# Nanobody binding to a ubiquitin-like protein from Rhamnella rubrinervis

A phenylalanine in a surface loop, beside a leucine, marks the binding site on the target, a ubiquitin-like domain-containing protein from Rhamnella rubrinervis. The binder is a 122-residue nanobody. All structures and binding changes here are computational predictions, not observations.

Target sequence: MEVPGPASFLQEKQKIKEIANVEEDRNPVLQPRDPKVSIVAKSSNREDEPINVRETQSAAHLRNKISRRWGIFPPSKITLTRLFHAMEDDHLLSDYYVCEGAEVNVVVHVSPR

Starting nanobody: QVQLVESGGGSVQPGGSLRLSCVVSGYTSGIVVKGWFRQVPGKGLEWVSGIFVNSGNTYYADSVKGRFTISQDNAKNTVYLQMNSLKPEDTAMYYCAALAVEPYSTKGTVYWGKGTQVTVSS

Folding the sequences together gives this model.
């Protein structure tokens, strides 16, 4: 049995799409092809942190950004999740349905060494 | 290996309530998310709710928000789903699931229970 893909969160994306429909009528040539979106990084021991990303960036890009901002080294101590999907470094954020307001849960591993 | 055992399913009339339980056993190191999926025969698997083990952050599908409540007791390795105001469209096989992630890895493994049937009908 496989976990349904991130599209199972379609209701969140539909809400964002419905809001954006009014704005799409203004100037389609100027609409961003790769817009910056603000996601929320959530962890058990920290305040929620908004982070700007682009959907075409990799999960590794986001993991490294969080590593730098939170001072957690090496970056491999961090695993990013979108609910039941562990976000793999070589996949795009869009593969995990990352969009404006998406919540990305951050697991910080205690050092095994 | 991780084992998940659901309980609490059954038949109830519309508007009724049920509480599902899922006990997680075996090697539970690295489990970061627990939750519930459901499947109507002949249809795909649908995500219902999830809870993060360490933070307790909860998430719900829009179709169940306000009616279902997920909770956990980490000392007992148990996750619960309180289902109120049940509708016939909630009829499904409900599966407990857990995502395990290993240190220094970006890959996860999802473990599944065998399911518990919920039937909402007159």
């Amino acid at each position: 049995m496989e976990v349904p893909g991130p599209a199972s969160f379609l209701q969140e994306k539909q809400k964002i799409k419905e809001i954006a429909n009014v704005e799409e009528d203004r100037n389609p040539v100027l609409q961003p092809r790769d817009p910056k979106v603000s996601i929320v990084a959530k962890s058990s021991n920290r305040e929620d942190e908004p982070i700007n990303v682009r959907e075409t960036q990799s999960a590794a890009h986001l993991r490294n950004k969080i590593s730098r901002r939170w001072g957690i080294f090496p970056p491999s101590k961090i695993t990013l999740t979108r609910l039941f999907h562990a976000m793999e470094d070589d996949h795009l954020l869009s593969d995990y349905y990352v969009c404006e307001g998406a919540e990305v849960n951050v697991v910080v591993h205690v050092s095994p060494r | 290996q991780v084992q998940l055992v659901e309980s609490g399913g059954g038949s109830v009339q519309p508007g009724g309530s049920l509480r599902l339980s899922c006990v997680v056993s075996g090697y539970t190191s690295g489990i970061v998310v627990k939750g519930w999926f459901r499947q109507v025969p002949g249809k795909g698997l649908e995500w219902v709710s999830g809870i993060f083990v360490n933070s307790g952050n909860t998430y719900y599908a829009d179709s169940v928000k306000g009616r279902f409540t997920i909770s956990q007791d980490n000392a007992k390795n148990t996750v619960y789903l309180q289902m109120n105001s049940l509708k016939p469209e909630d009829t499904a096989m409900y599966y407990c699931a857990a995502l395990a992630v290993e240190p220094y890895s970006t890959k996860g493994t999802v473990y599944w229970g065998k399911g518990t049937q919920v039937t909402v009908s007159s």

Numbering is sequential along each chain, not by an antibody scheme. At the start, the binder's Val33, Phe37, Trp47, Ala97 and Leu99 gather around that phenylalanine, the target's Phe84. CDR2 meets the target strand bearing Glu103 and Asn105, while CDR3 reaches the target's Thr79, Ser76, Lys77 and His109. Each step applies its swaps to the running best.

Step 1. With asparagine 54 to aspartate and glycine 108 to tyrosine, predicted affinity worsens. The new CDR3 ring rests on the target's Ala86, which glycine only brushes, but the binder's Ser105 loses its backbone hydrogen bond to the target's Thr79, and its Lys107 leaves the target's Glu88. The added bulk may displace the loop. Position 54 grazes the target's Ser44 either way.

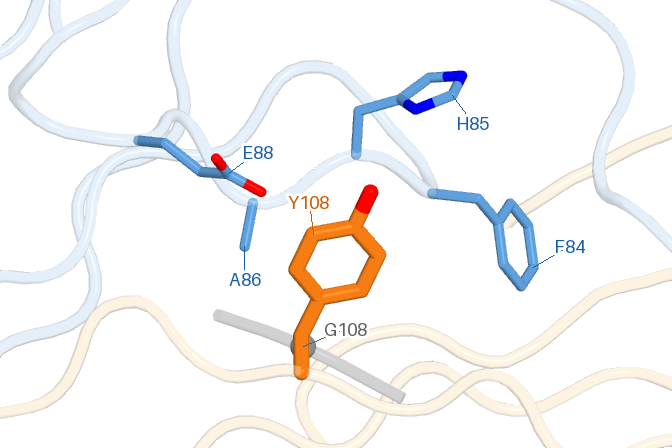
Glycine 108 to tyrosine near the target's Phe84, His85, Ala86 and Glu88, with the old side chain gray, the new one orange and target residues blue. Throughout, dashed lines are the polar contacts of just the one model drawn; the discussion ignores those that don't recur across predictions.

Step 2. Serine 55 to lysine with glycine 108 to phenylalanine is predicted to be strongly destabilizing for binding. No reliable pose emerges. Both swaps enlarge small residues, one against the target's Ser44 and one near its Ala86, so crowding is plausible.

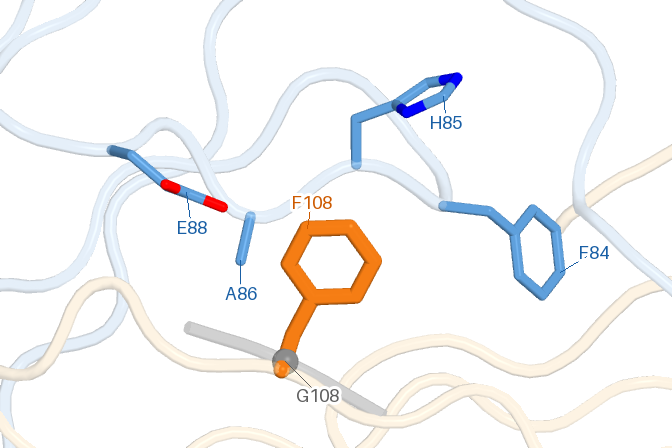
Glycine 108 to phenylalanine, overlaid on the earlier pose near the target's Phe84, Ala86 and Glu88.

Step 3. Versus the running best, valine 101 to leucine with proline 103 to asparagine binds far worse in the model. The original CDR3 residues lie against the target's Thr79 and His109 respectively. Losing proline's rigidity could loosen the loop, but the variant's placement is too uncertain to tell.

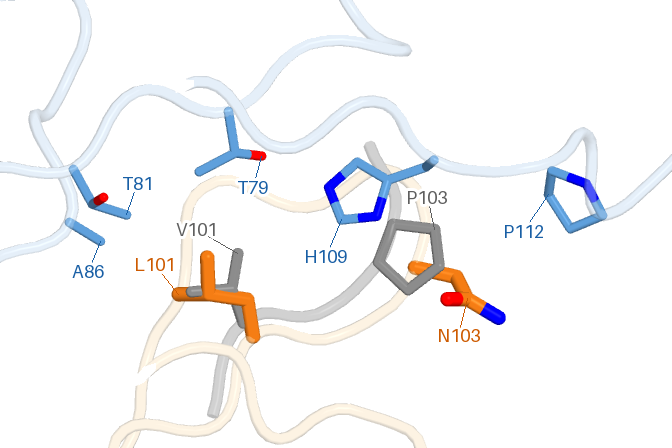
Valine 101 to leucine and proline 103 to asparagine, overlaid near the target's Thr79 and His109.

Step 4. Phenylalanine 52 to glutamate with serine 55 to asparagine makes the nanobody a better predicted binder, and both swaps carry forward. In CDR2, Phe52 covers the target's Thr81, Leu83 and Asn105, whereas Glu52 keeps only Asn105. The binder's Asn55 trades firm contact with the target's Ser44 for light touches on Lys42, Ser43, Ser44 and Asn105. Its Leu99 gains the target's Thr81 and His85, although its Tyr59 loses contacts. Polar side chains may suit this polar edge, and removing the ring may let CDR3 settle.

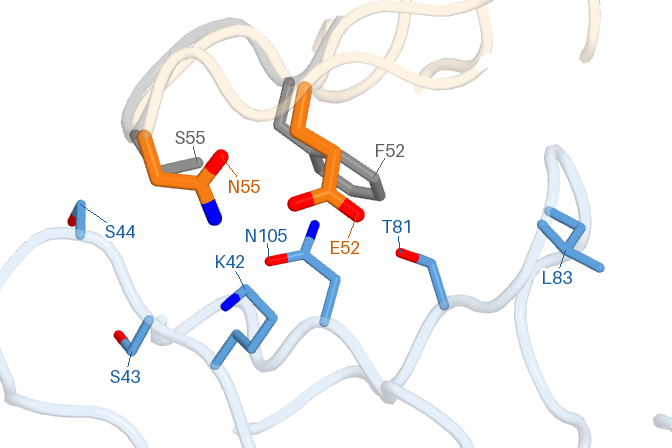
Phenylalanine 52 to glutamate and serine 55 to asparagine beside the target's Lys42, Ser44, Thr81 and Asn105.

Step 5. Glutamate 52 to threonine, valine 101 to phenylalanine and glycine 108 to asparagine appear to impair predicted binding severely. The pose shifts, and the shorter Thr52 has no steady partner. The binder's Phe101 reaches the target's Thr81 while its Leu99 loses Thr81 and His85, suggesting competition for that surface. The binder's Asn108 only brushes the target's Ala86.

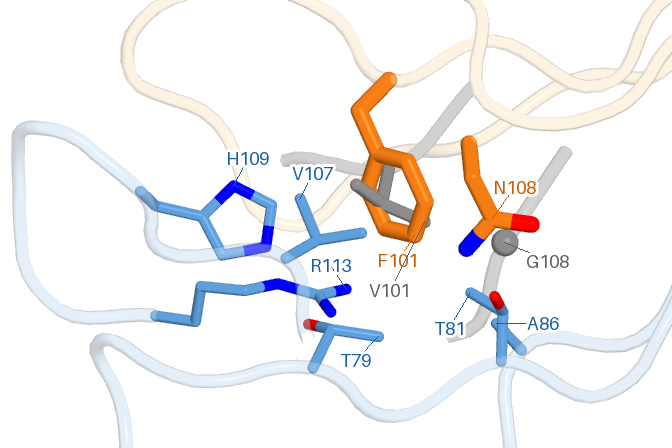
Valine 101 to phenylalanine and glycine 108 to asparagine near the target's Thr79, Thr81 and Ala86.

Step 6. With glycine 35 to methionine and proline 103 to histidine, predicted affinity falls sharply. The model cannot place the binder with confidence. Its Gly35 sits just within reach of the target's Phe84, so a side chain there may take space the ring needs. The proline against the target's His109 is also gone.

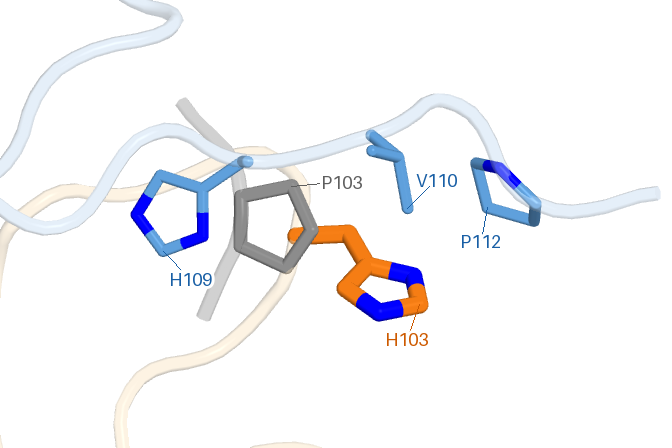
Proline 103 to histidine, overlaid near the target's His109, Val110 and Pro112.

Step 7. Asparagine 54 to methionine with leucine 99 to isoleucine is computed to be strongly destabilizing for binding. No dependable pose results. The binder's Asn54 is peripheral, but its Leu99 fits against the target's Thr81, Phe84 and His85. Isoleucine is similarly hydrophobic but branches nearer the backbone, so shape may matter here.

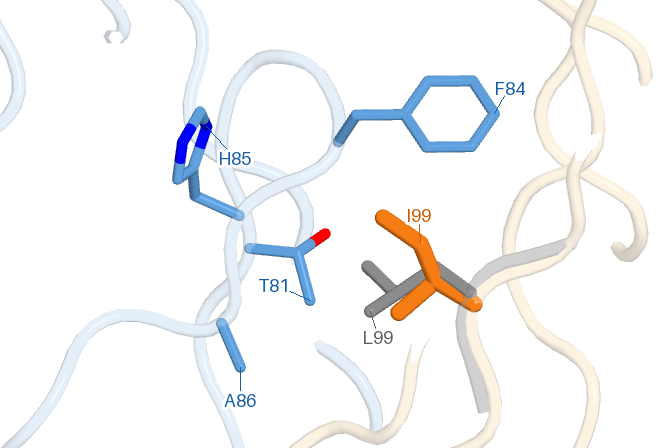
Leucine 99 to isoleucine, overlaid near the target's Thr81, Phe84 and His85.

Step 8. Versus the running best, glycine 35 to glutamate, glutamate 102 to proline and lysine 107 to isoleucine bind far worse in the model. The pose is unresolved. All three original residues touch the target only lightly, but a charge beside the target's Phe84 could be costly to bury, and proline could distort CDR3.

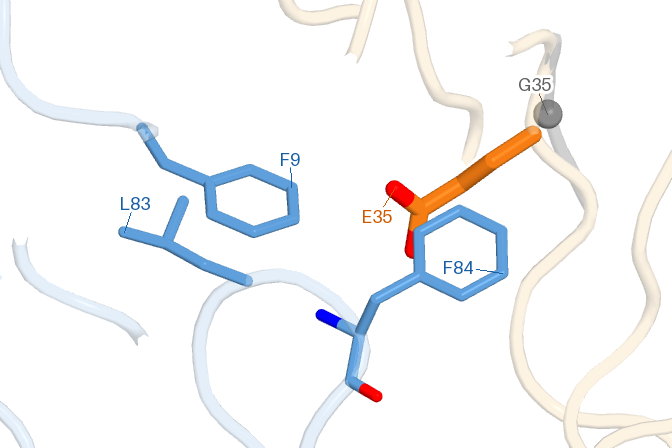
Glycine 35 to glutamate, overlaid near the target's Phe9, Leu83 and Phe84.

Step 9. Threonine 106 to arginine with glycine 108 to isoleucine makes the nanobody a much poorer predicted binder. The binder's Thr106 rests on the target's Asp89, which might seem to welcome arginine, yet no credible complex forms. Every replacement of the binder's Gly108 so far accompanies a loss, hinting that CDR3 needs its small size or flexibility.

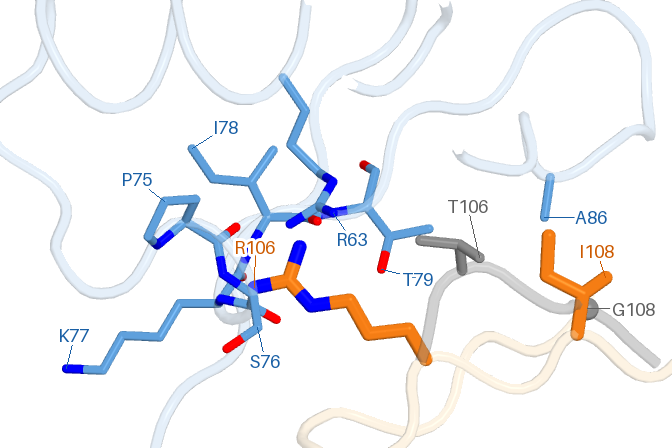
Threonine 106 to arginine and glycine 108 to isoleucine, overlaid near the target's Arg63, Thr79 and Ala86.

Step 10. Glycine 35 to aspartate, alanine 97 to glycine and glutamate 102 to leucine appear to impair predicted binding greatly. The binder finds no settled position. The swaps remove a methyl group touching the target's Phe84 and put a charge nearby, both plausibly unwelcome around an aromatic ring.

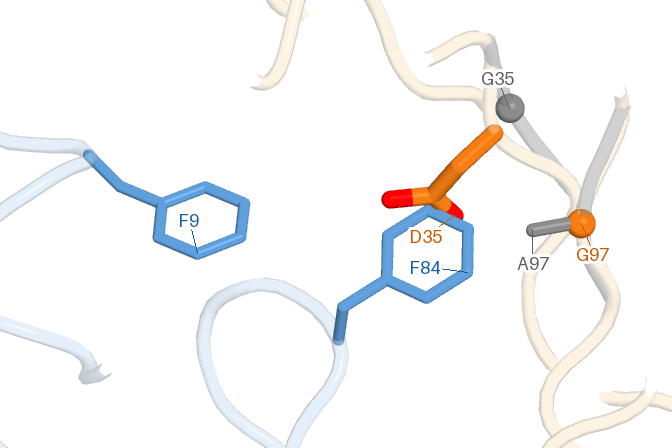
Glycine 35 to aspartate and alanine 97 to glycine, overlaid near the target's Phe9 and Phe84.

Step 11. With asparagine 54 to leucine and valine 110 to isoleucine, predicted affinity is about maintained, and neither swap is kept. The binder's residue 110 leaves the target's Val3 and grazes Phe84, and framework contacts with the target's Met1 and Phe9 disappear. Leu54 only skims the target's Ser44 and Val107, but the binder's Asn55 gains a hydrogen bond to the target's Asn105. Gains and losses may cancel.

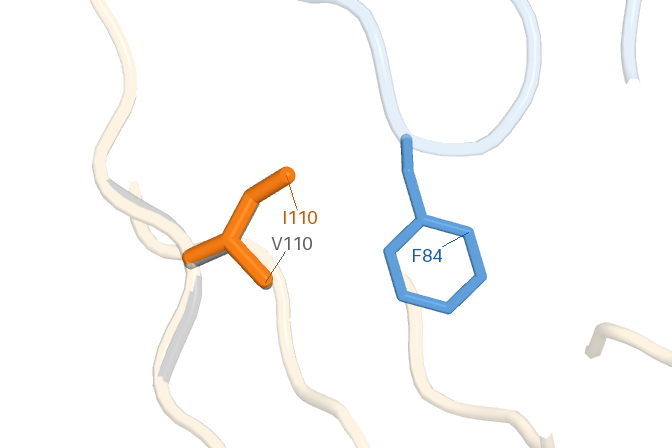
Valine 110 to isoleucine beside the target's Phe84, with the old binder overlaid on the new pose.

Step 12. Asparagine 55 to serine with proline 103 to tyrosine is predicted to be neutral for binding, so the running best stands. Ser55 regains the target's Ser44, and Tyr103 extends beyond the target's His109 to Val110, Ser111 and Pro112. The binder's Leu99 loses the target's His85, perhaps offsetting that. Proline is evidently not indispensable at 103.

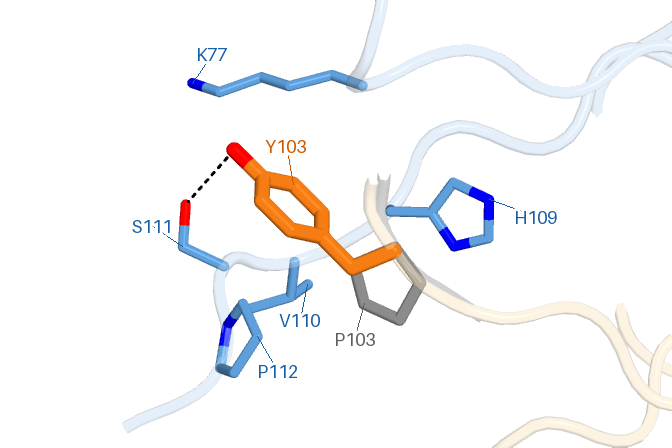
Proline 103 to tyrosine beside the target's His109, Val110, Ser111 and Pro112.

Step 13. Versus the running best, valine 32 to aspartate, tyrosine 104 to phenylalanine and threonine 106 to tryptophan bind worse in the model. The pose moves: the binder's Asp32 gives up the hydrophobic contact with the target's Val107, and its residue 104 leaves the target's Ser76 and Lys77 for Asn45. Its Trp106 moves to the target's His109 and Arg113, and its Glu52 forms a salt bridge with the target's Arg82. These new contacts apparently fail to repay the old ones.

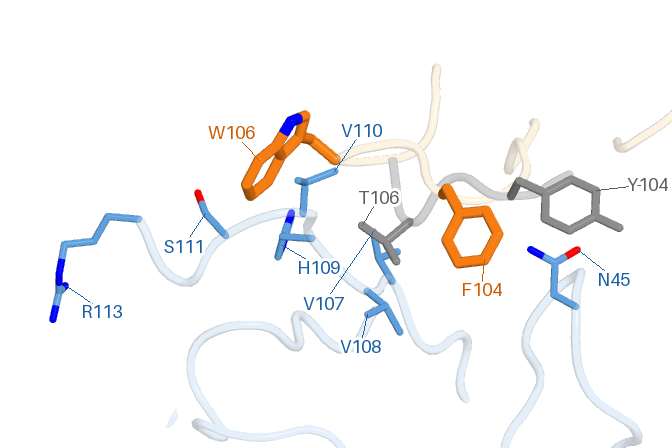
Threonine 106 to tryptophan and tyrosine 104 to phenylalanine near the target's Asn45, His109 and Arg113, with the old binder overlaid.

Step 14. Leucine 99 to tryptophan with tyrosine 104 to methionine makes the nanobody a far poorer predicted binder. No trustworthy pose remains. Tryptophan may be too large for leucine's place against the target's Thr81, Phe84 and His85, while methionine removes the ring lying on the target's Ser76 and Lys77.

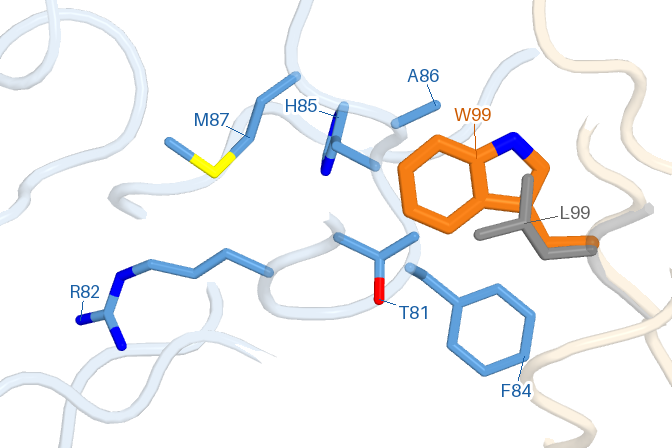
Leucine 99 to tryptophan, overlaid near the target's Thr81, Phe84 and His85.

Step 15. Valine 33 to isoleucine with glutamate 102 to arginine appears to leave predicted binding about unchanged, and neither is retained. In CDR1, the longer Ile33 adds the target's Leu83 to its Phe84 contact. The binder's Arg102 gains a backbone hydrogen bond to the target's His109. The contacts do not explain why these additions bring no benefit.

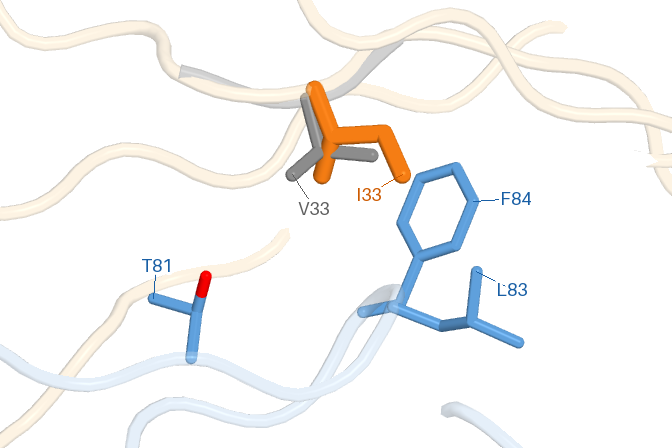
Valine 33 to isoleucine beside the target's Thr81, Leu83 and Phe84.

Step 16. With serine 29 to phenylalanine and tyrosine 104 to phenylalanine, predicted affinity improves, and this becomes the running best. The binder's residue 29 has no steady target contact before or after. Phe104 stays on the target's Ser76 and Lys77, so the hydroxyl seems dispensable. Elsewhere, the binder's Asn55 gains a hydrogen bond to the target's Asn105 and its Tyr59 regains the target's Leu83. The benefit may be indirect, and neither swap can be credited alone.

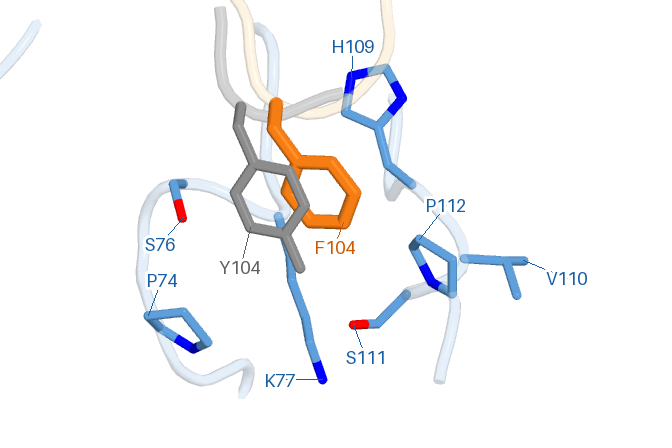
Tyrosine 104 to phenylalanine beside the target's Ser76, Lys77 and Pro112.

Step 17. Alanine 97 to threonine with leucine 99 to histidine is computed to be strongly destabilizing for binding. The model offers no convincing pose. Both swaps put polar groups where nonpolar ones meet the target's Phe84, probably spoiling that hydrophobic fit.

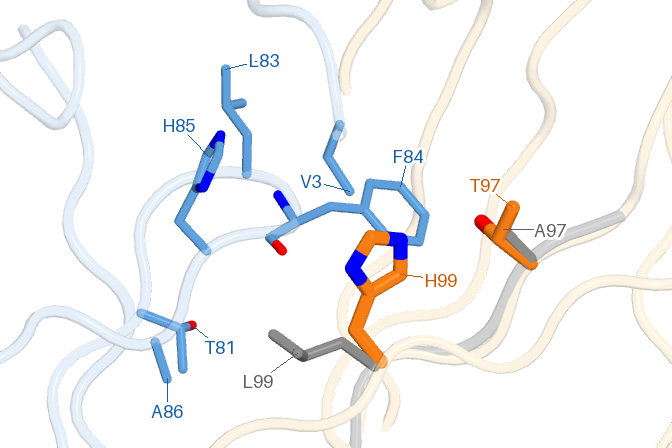
Leucine 99 to histidine and alanine 97 to threonine, overlaid near the target's Thr81, Phe84 and His85.

Step 18. Versus the running best, glycine 30 to asparagine, lysine 34 to arginine and tyrosine 59 to phenylalanine bind better in the model, and all carry forward. The binder's residue 30 still lacks a steady contact, and residue 34 still just brushes the target's Phe84. Residue 59 keeps the target's Leu83 and exchanges Glu103 for Phe84, a likely better match for a ring without a hydroxyl. The binder's Asn54 gains hydrogen bonds to the target's Asn105 and Val106 backbone, while its Ala97 loses Phe84. No swap is tested alone.

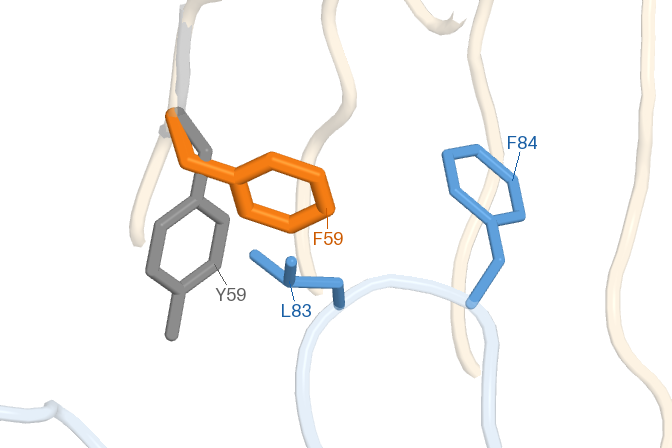
Tyrosine 59 to phenylalanine beside the target's Leu83 and Phe84, with the old binder overlaid.

Step 19. Leucine 99 to glutamine, serine 105 to alanine and valine 110 to isoleucine make the nanobody a poorer predicted binder. In a different pose, the binder's Gln99 hydrogen-bonds to the target's Thr81 and keeps Phe84 but loses His85. Its Ile110 presses on the target's Phe84, while its residue 105 loses the backbone hydrogen bond to the target's Thr79. Glutamine's polar bond may be a poor substitute for leucine's broader fit.

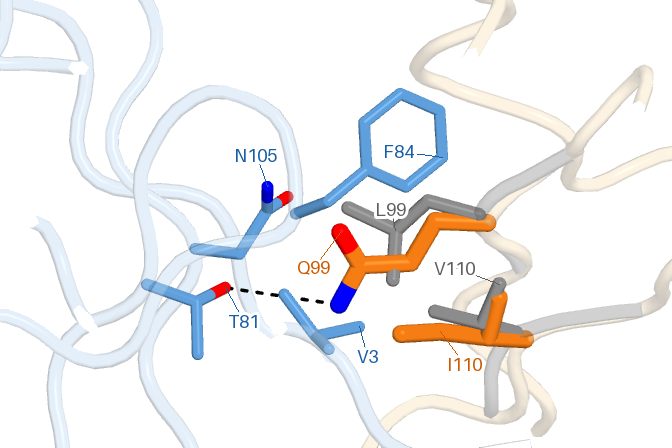
Leucine 99 to glutamine and valine 110 to isoleucine near the target's Thr81 and Phe84, with the old binder overlaid.

The overall best is the step 18 design, combining the swaps from steps 4, 16 and 18. It is predicted to bind far better than the start, with a confidently modelled interface.

Final nanobody: QVQLVESGGGSVQPGGSLRLSCVVSGYTFNIVVRGWFRQVPGKGLEWVSGIEVNNGNTFYADSVKGRFTISQDNAKNTVYLQMNSLKPEDTAMYYCAALAVEPFSTKGTVYWGKGTQVTVSS

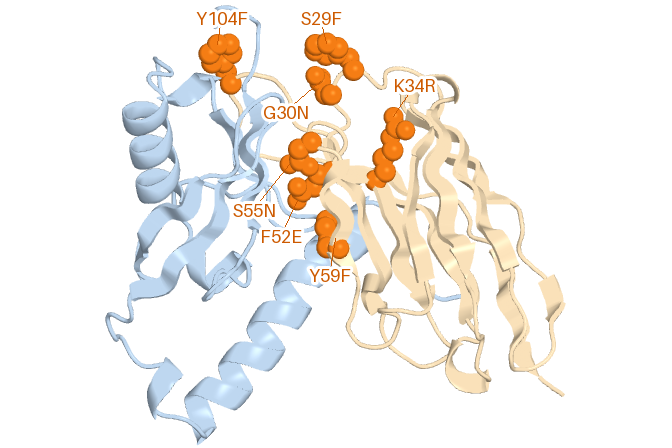
The whole final complex, with the target pale blue, the binder pale orange and side chains that differ from the start as orange spheres.

The predictions favor a hydrophobic surround for the target's Leu83 and Phe84, supplied by the binder's Val33, Phe37, Trp47, Phe59 and Leu99. They favor polar CDR2 residues along the adjoining edge: the binder's Glu52, Asn54 and Asn55 meet the target's Asn105, and its Asn57 hydrogen-bonds to the target's Glu103. In CDR1, Val32 covers the target's Val107. In CDR3, Val101 and the Ser105 backbone hold the target's Thr79, Pro103 meets His109, and an aromatic ring at 104 lies across the target's Ser76, Lys77, Ser111 and Pro112.

The predictions disfavor replacing the binder's Leu99, adding side chains at its Gly35 or Gly108, and bringing charge close to the target's Phe84. Because swaps always come in groups, these are recurring patterns rather than isolated effects. Extra contacts alone do not reliably improve predicted binding, particularly when existing ones are displaced.